Mutations in a minibinder against a DUF1851 protein

The target was a DUF1851 domain-containing protein from Micrococcales.

Target sequence: MFERFRSEFAPLRDATPVVGSAWRDDRLIGVAGYVEFVGEFGGASFGGGLYRVHDDQTGPRALELVVEAFPEFAGRMRPFGYDWLGRQFAVDFGRDDAGQPHVLLLEPGTGEALEIPLSFAAFHDEELIEYADAALAAGFFEDWSAGHGDVLPLERNACVGYRVPLFLGGRDVIENLELSDLDVYWSICGQLRRGTLNLPPGTSVNQVASDG

Starting binder: MRRRLSEEEIQQAFFEYLRARLEELEEAMRERGSFDGDEELDVDFDRTWRRFRETPSFEEWTEELERR

Structure prediction before any mutation:
């Protein structure tokens, strides 16, 4: 399992030391291929921070951040990896195909949760191989990186976040990107997102301001 | 070289940073007409601080702050 990932994606592995151990979450260990994958790649960073696999240090923290930002998915998913934009890739135990749970993408900057109708194994061995540029916005990262070589490879606690989140009217352009602390970025975006969930469709974002 | 800062001083500097970030965000939104001038974005500074102080970024940020 993961033969294409090992041959075509894993050569991008960064030299960054792995600090944590494999994250053996009680639900993730039951996912086909998960234990094998994180036994080999847990805590790894690839492509200068393009894609990163959670470990027992980052996984539990990411779960907390995602639950706070996307409360409708509480108890339903477990994040296994994240990209340079801080987007979290999770196993979605609420959707499957023939008993194989799908992948869920949770995006702090857009406030969207998107289903990727592939298993954990197919995501790594097919999606990231055949569509890495689309799946991880790799071209956008390359463009941003051209002006930010001094902060590459990204530290595992860093991401490139939107200065103005897209769900608040920010543009999806280089000028609206900045090096961010992953936890702070998710905390801010998540709190602002929760405010928008309590509004009717089409309501101005200024109505998510200060309820206290 | 600057003196060591207390945790309270570091926290206050972090809150000033967050306030400045939110003010910049609010101003950008007002320029687009998506935000009224007398409204403020609601972010829990204490909760955000507690997460940040548990990250590897906290030590690096503290060292940079002490060098200023």
């Amino acid at each position: 399992m993961f033969e294409r990932f090992r041959s075509e994606f894993a050569p991008l592995r960064d030299a960054t030391p792995v600090v944590g151990s494999a994250w053996r979450d009680d639900r993730l260990i039951g996912v086909a291929g998960y234990v094998e994958f994180v036994g080999e790649f847990g805590g790894a960073s690839f492509g200068g921070g393009l894609y990163r696999v959670h470990d027992d240090q980052t996984g539990p923290r990411a779960l907390e951040l995602v639950v706070e930002a996307f409360p409708e998915f509480a108890g339903r998913m477990r994040p296994f990896g994240y990209d340079w934009l801080g987007r979290q890739f999770a196993v979605d135990f609420g959707r499957d195909d023939a008993g194989q749970p799908h992948v869920l993408l949770l995006e702090p900057g857009t406030g969207e949760a998107l289903e990727i109708p592939l298993s954990f194994a197919a995501f790594h061995d097919e999606e990231l191989i055949e569509y890495a540029d689309a799946a991880l916005a790799a071209g956008f990262f390359e463009d941003w990186s051209a002006g930010h070589g001094d902060v590459l490879p990204l530290e595992r606690n860093a991401c490139v976040g939107y200065r103005v989140p897209l769900f608040l009217g920010g543009r999806d352009v280089i000028e609206n990107l900045e090096l961010s602390d992953l936890d702070v970025y998710w905390s801010i975006c998540g709190q602002l997102r929760r405010g928008t969930l309590n509004l009717p469709p089409g309501t101005s974002v200024n109505q998510v301001a200060s309820d206290g | 070289m600057r003196r060591r800062l207390s945790e309270e001083e570091i926290q206050q500097a972090f809150f000033e940073y967050l306030r400045a970030r939110l003010e910049e965000l609010e101003e950008a939104m007002r320029e687009r007409g998506s935000f009224d001038g007398d409204e403020e974005l609601d972010v829990d500074f204490d909760r955000t601080w507690r997460r940040f102080r548990e990250t590897p970024s906290f030590e690096e940020w503290t060292e940079e702050l002490e060098r200023r």

All structures and effects described here were computed, not measured by experiment.

Round 1. D42M replaced the binder's loop residue Asp42, which only grazed the target's Gln191, Leu192 and Ser210. Against the starting design, it likely lost on binding by a wide margin. The variant could not be placed reliably on the target, so there were no contacts to explain the loss. The starting design remained the current lead.

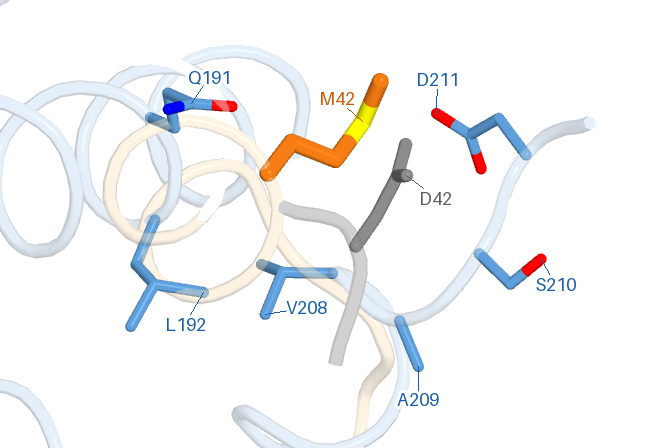
D42M laid onto the earlier design's pose near target Gln191, Leu192 and Ser210, with the old side chain gray, the new one orange and target residues blue. In every panel, a dashed line is a polar contact in that particular model; the text counts only contacts that most of the models share.

Round 2. T55S removed a methyl group from the binder's Thr55, which lay against target Asp183 in the loop after helix 2. The predicted verdict on binding was favorable. Ser55 kept that contact and added a hydrogen bond to target Asp181, although the binder's Thr48 lost one to target Ser187. The smaller side chain probably let its hydroxyl approach the carboxylate more easily. This became the current lead.

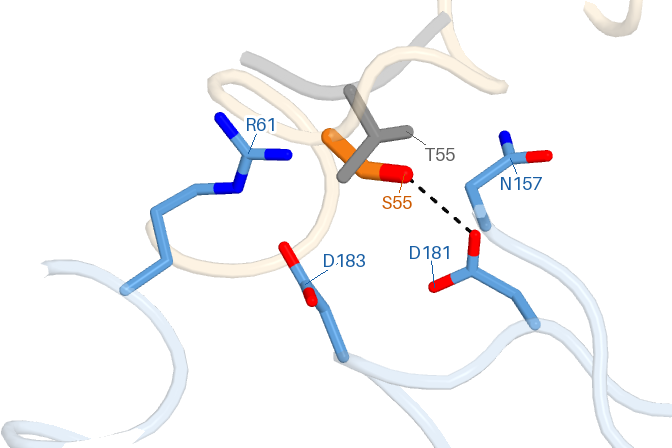
T55S with target Asn157, Asp181 and Asp183.

Round 3. F52K put a charge in helix 2, where the binder's Phe52 rested on target Asp181 and Val184. Once it was made, the modelled interaction was severely undermined. Lys52 formed salt bridges with target Asp181 and Asp183 but gave up Val184, and the binder's Ser55 switched its hydrogen bond from Asp181 to Asp183. Exposed salt bridges were presumably poor compensation for an aromatic ring covering a hydrophobic residue. Phe52 stayed.

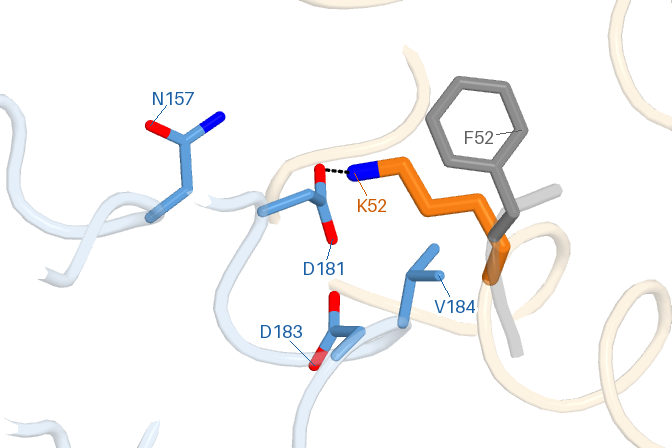
F52K with target Asp181, Asp183 and Val184.

Round 4. E40S shortened the binder's Glu40, a loop residue with no persistent target contact. In this variant, the predicted hold on the target was essentially unchanged. Ser40 found no partner either, which probably explains the indifference, and was not kept.

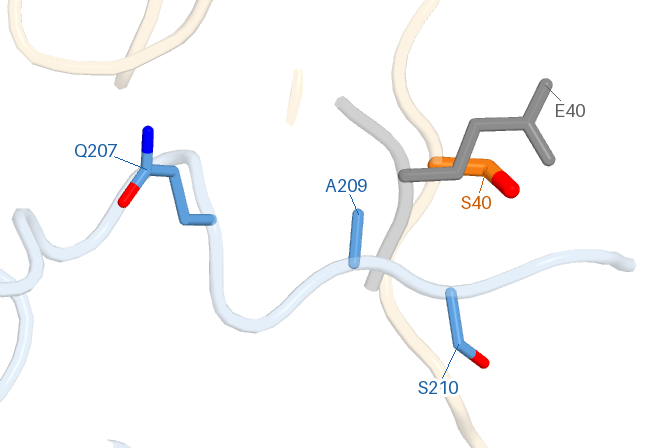
E40S with target Gln207, Ala209 and Ser210.

Round 5. D42P returned to the binder's Asp42, which in the current lead brushed target Gln191, Leu192 and Val208 through Ser210. The mutation was likely beneficial for binding. Pro42 settled against target Leu192 and Gly195; elsewhere, the binder's Arg51 gained contact with target Asp183, while its Leu25 lost target Pro165. A compact nonpolar ring plausibly suited the flat helix surface at the glycine, and may also have stiffened the binder's loop. The current lead now carried T55S/D42P.

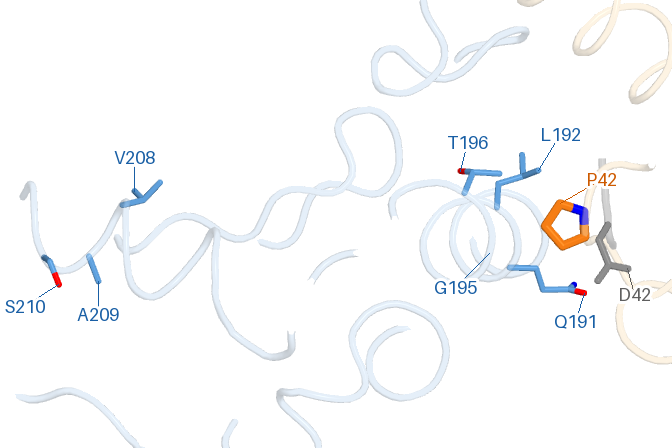
D42P with target Gln191, Leu192 and Gly195.

Round 6. L18M altered the binder's Leu18, which touched target Ile188 from helix 1. Its predicted effect was to weaken binding. Met18 still reached Ile188, so the contacts offered little explanation, though methionine's more flexible chain may have cost more to hold in place. Leu18 was retained.

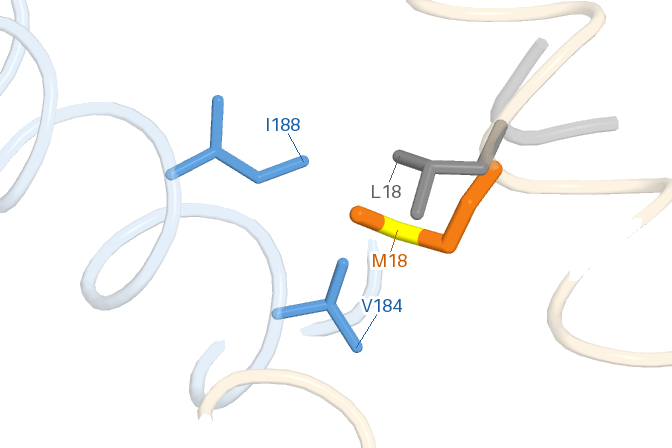
L18M with target Val184 and Ile188.

Round 7. E54H changed the binder's Glu54 in helix 2, whose backbone accepted a hydrogen bond from target Arg61. It likely tied with the current lead on binding. His54 only skimmed Arg61, suggesting that the hydrogen bond had contributed little. The mutation was not carried forward.

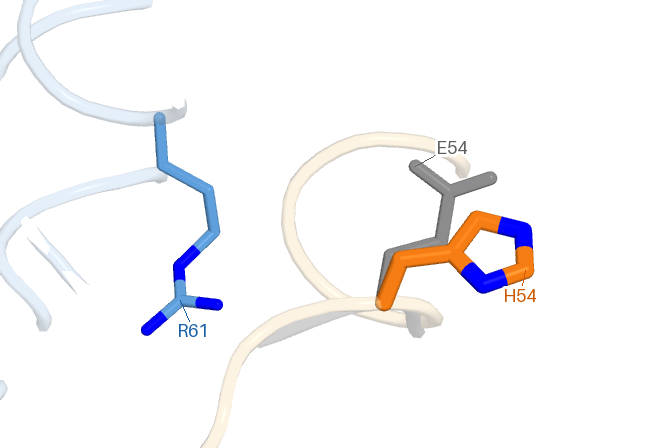
E54H with target Arg61.

Round 8. A28P introduced proline into helix 1 at the binder's Ala28, which touched target Val164. The computed verdict on binding was neutral. Pro28 preserved that contact, while the binder's Arg32 picked up target Phe167 and Leu168 and its Leu41 lost target Leu192. Proline usually strains a helix, but here the gains and losses may have balanced. Ala28 stayed.

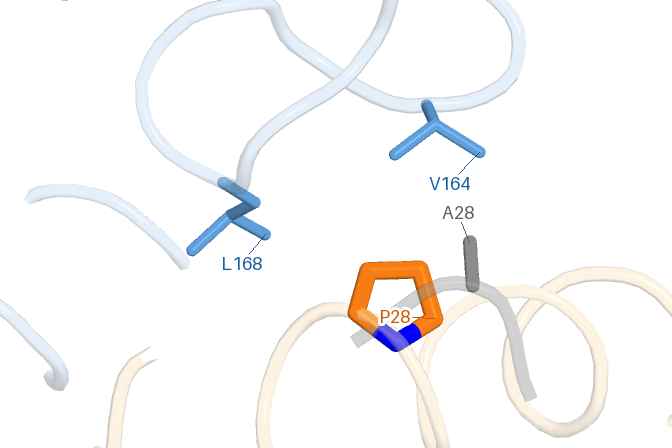
A28P with target Val164 and Leu168.

Round 9. P42L exchanged the binder's Pro42, seated against target Leu192 and Gly195, for a larger hydrophobic residue. With this change, the predicted interaction was badly undermined. Leu42 made only glancing contact with target Leu192 and Asn206, and the binder's Arg32 and Arg51 also lost contacts. Together with the methionine result, this suggested that proline's shape or backbone restraint mattered more than hydrophobicity alone. The mutation was discarded.

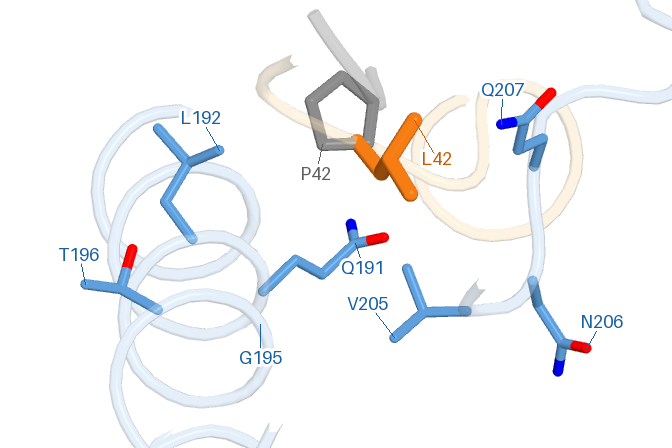
P42L with target Leu192, Gly195 and Asn206.

Round 10. P42K placed a long, charged side chain at the same binder position, where Pro42 met target Leu192 and Gly195. The binder's modelled hold was weaker, though the drop was smaller than with leucine. Lys42 merely brushed target Gln191 and Leu192. It probably lacked the ring's close fit, but as a polar residue may have tolerated exposure to solvent better than leucine. Pro42 stayed.

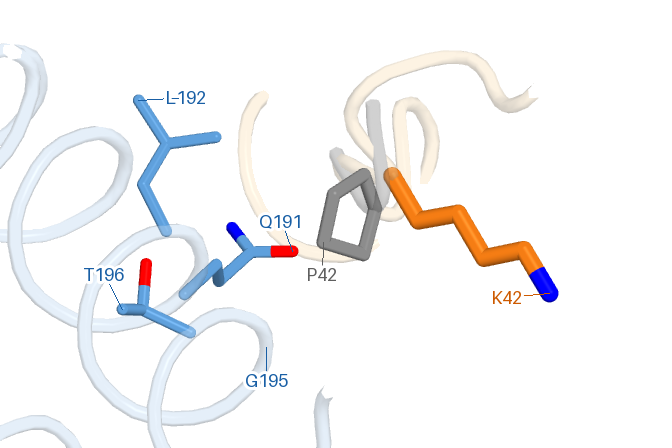
P42K with target Gln191, Leu192 and Gly195.

Round 11. D44F replaced the binder's Asp44, a loop residue whose backbone hydrogen-bonded to target Gln191. It was likely highly detrimental to binding. No dependable complex emerged, leaving the cause uncertain. Aspartate often stabilizes the turn leading into a helix, so losing it may have disturbed the approach to helix 2. Asp44 was kept.

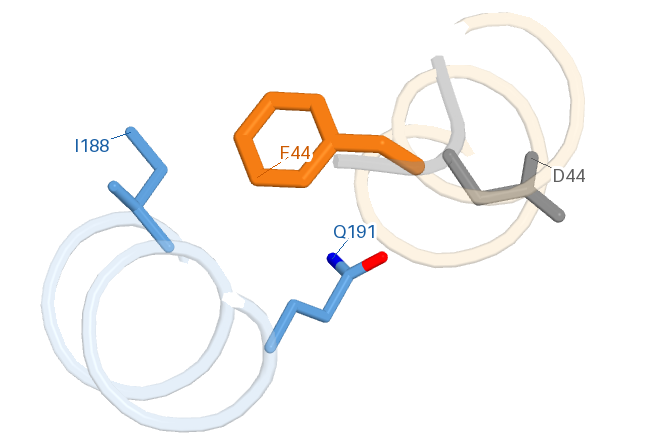
D44F with target Ile188 and Gln191.

Round 12. L25I moved the side-chain branch of the binder's Leu25, which contacted target Val164 from helix 1. It was predicted to strengthen binding. Ile25 reached target Val164, Pro165 and Leu168. The binder's Tyr17 also gained a hydrogen bond to target Glu178, and its Glu24 came against target Arg163 and Val164. Isoleucine apparently fitted this hydrophobic loop better and may have helped seat the helix. The current lead became T55S/D42P/L25I.

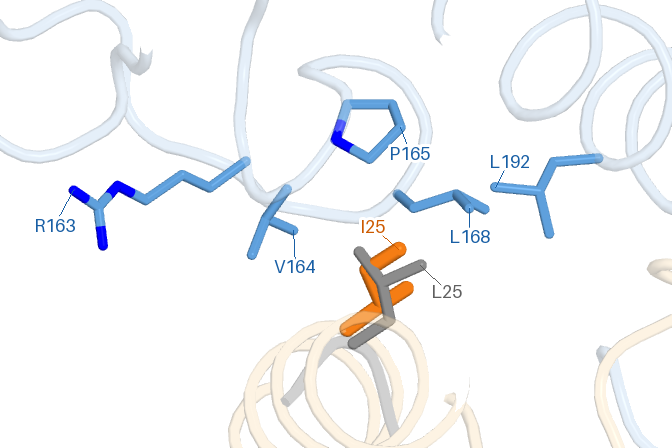
L25I with target Val164, Pro165 and Leu168.

Round 13. E54Q removed the charge from the binder's Glu54, which had no lasting target contact in the current lead. The two designs likely tied on binding. Gln54 also stayed clear of the target and, like histidine, suggested that this side chain mattered little. It was not adopted.

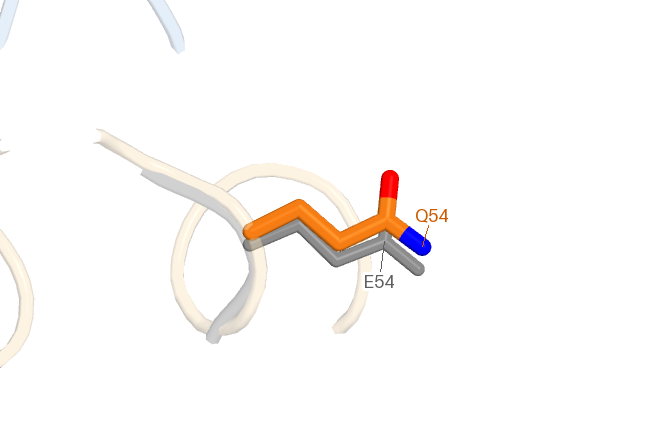
E54Q, with no target residue close enough to be drawn.

Round 14. M1G stripped the side chain from the binder's N-terminal Met1, which did not engage the target. The predicted verdict was neutral for binding. Gly1 made no regular contact either, as expected so far from the interface, and the current lead stood.

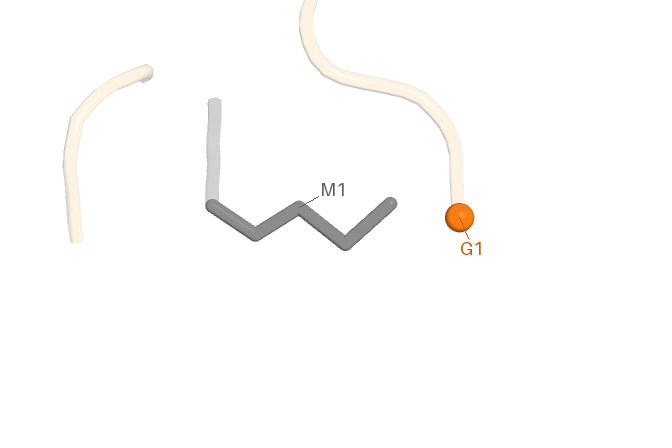
M1G, with the old binder laid onto the new pose and no target residue near enough to show.

Round 15. R32N shortened the binder's Arg32 in helix 1, which lay against target Gly169. The modelled interaction was about as strong as in the current lead. Asn32 only grazed target Leu168 and Gly169, implying that the arginine's contact was dispensable. The mutation was not kept.

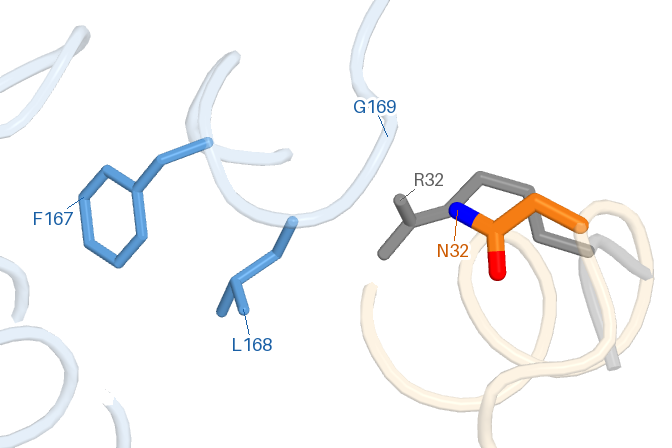
R32N with target Phe167, Leu168 and Gly169.

The best design was T55S/D42P/L25I, predicted to bind far better than the starting binder, with a confidently modelled interface.

Final binder: MRRRLSEEEIQQAFFEYLRARLEEIEEAMRERGSFDGDEELPVDFDRTWRRFRESPSFEEWTEELERR

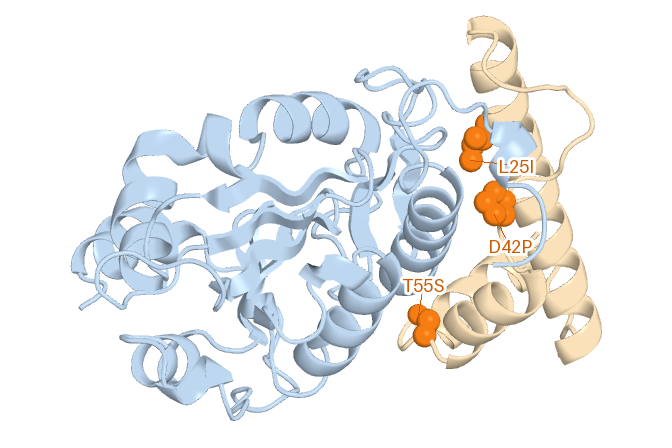
The final complex, with the target pale blue, the binder pale orange and the side chains that differ from the start as orange spheres.

Overall, the predictions favored well-fitted nonpolar side chains on two target surfaces. The loop bearing Val164, Pro165 and Leu168 preferred isoleucine to leucine at binder position 25. The helix bearing Val184, Ile188, Leu192 and Gly195 was best served by the binder's Phe52, Leu18 and Pro42. Beside that helix, target Asp181 favored a small hydrogen-bonding residue, serine, at binder position 55. The binder's Asp44, whose backbone bonded to target Gln191, was worth keeping. Its Arg47 and Arg51 formed salt bridges with target Glu68, and Arg51 with Glu64 too, though neither arginine was mutated.

The predictions argued against trading the binder's Phe52 for a charge, and against methionine at 18, phenylalanine at 44 or longer side chains at 42. The substitutions tried at binder positions 1, 28, 32, 40 and 54 made little predicted difference.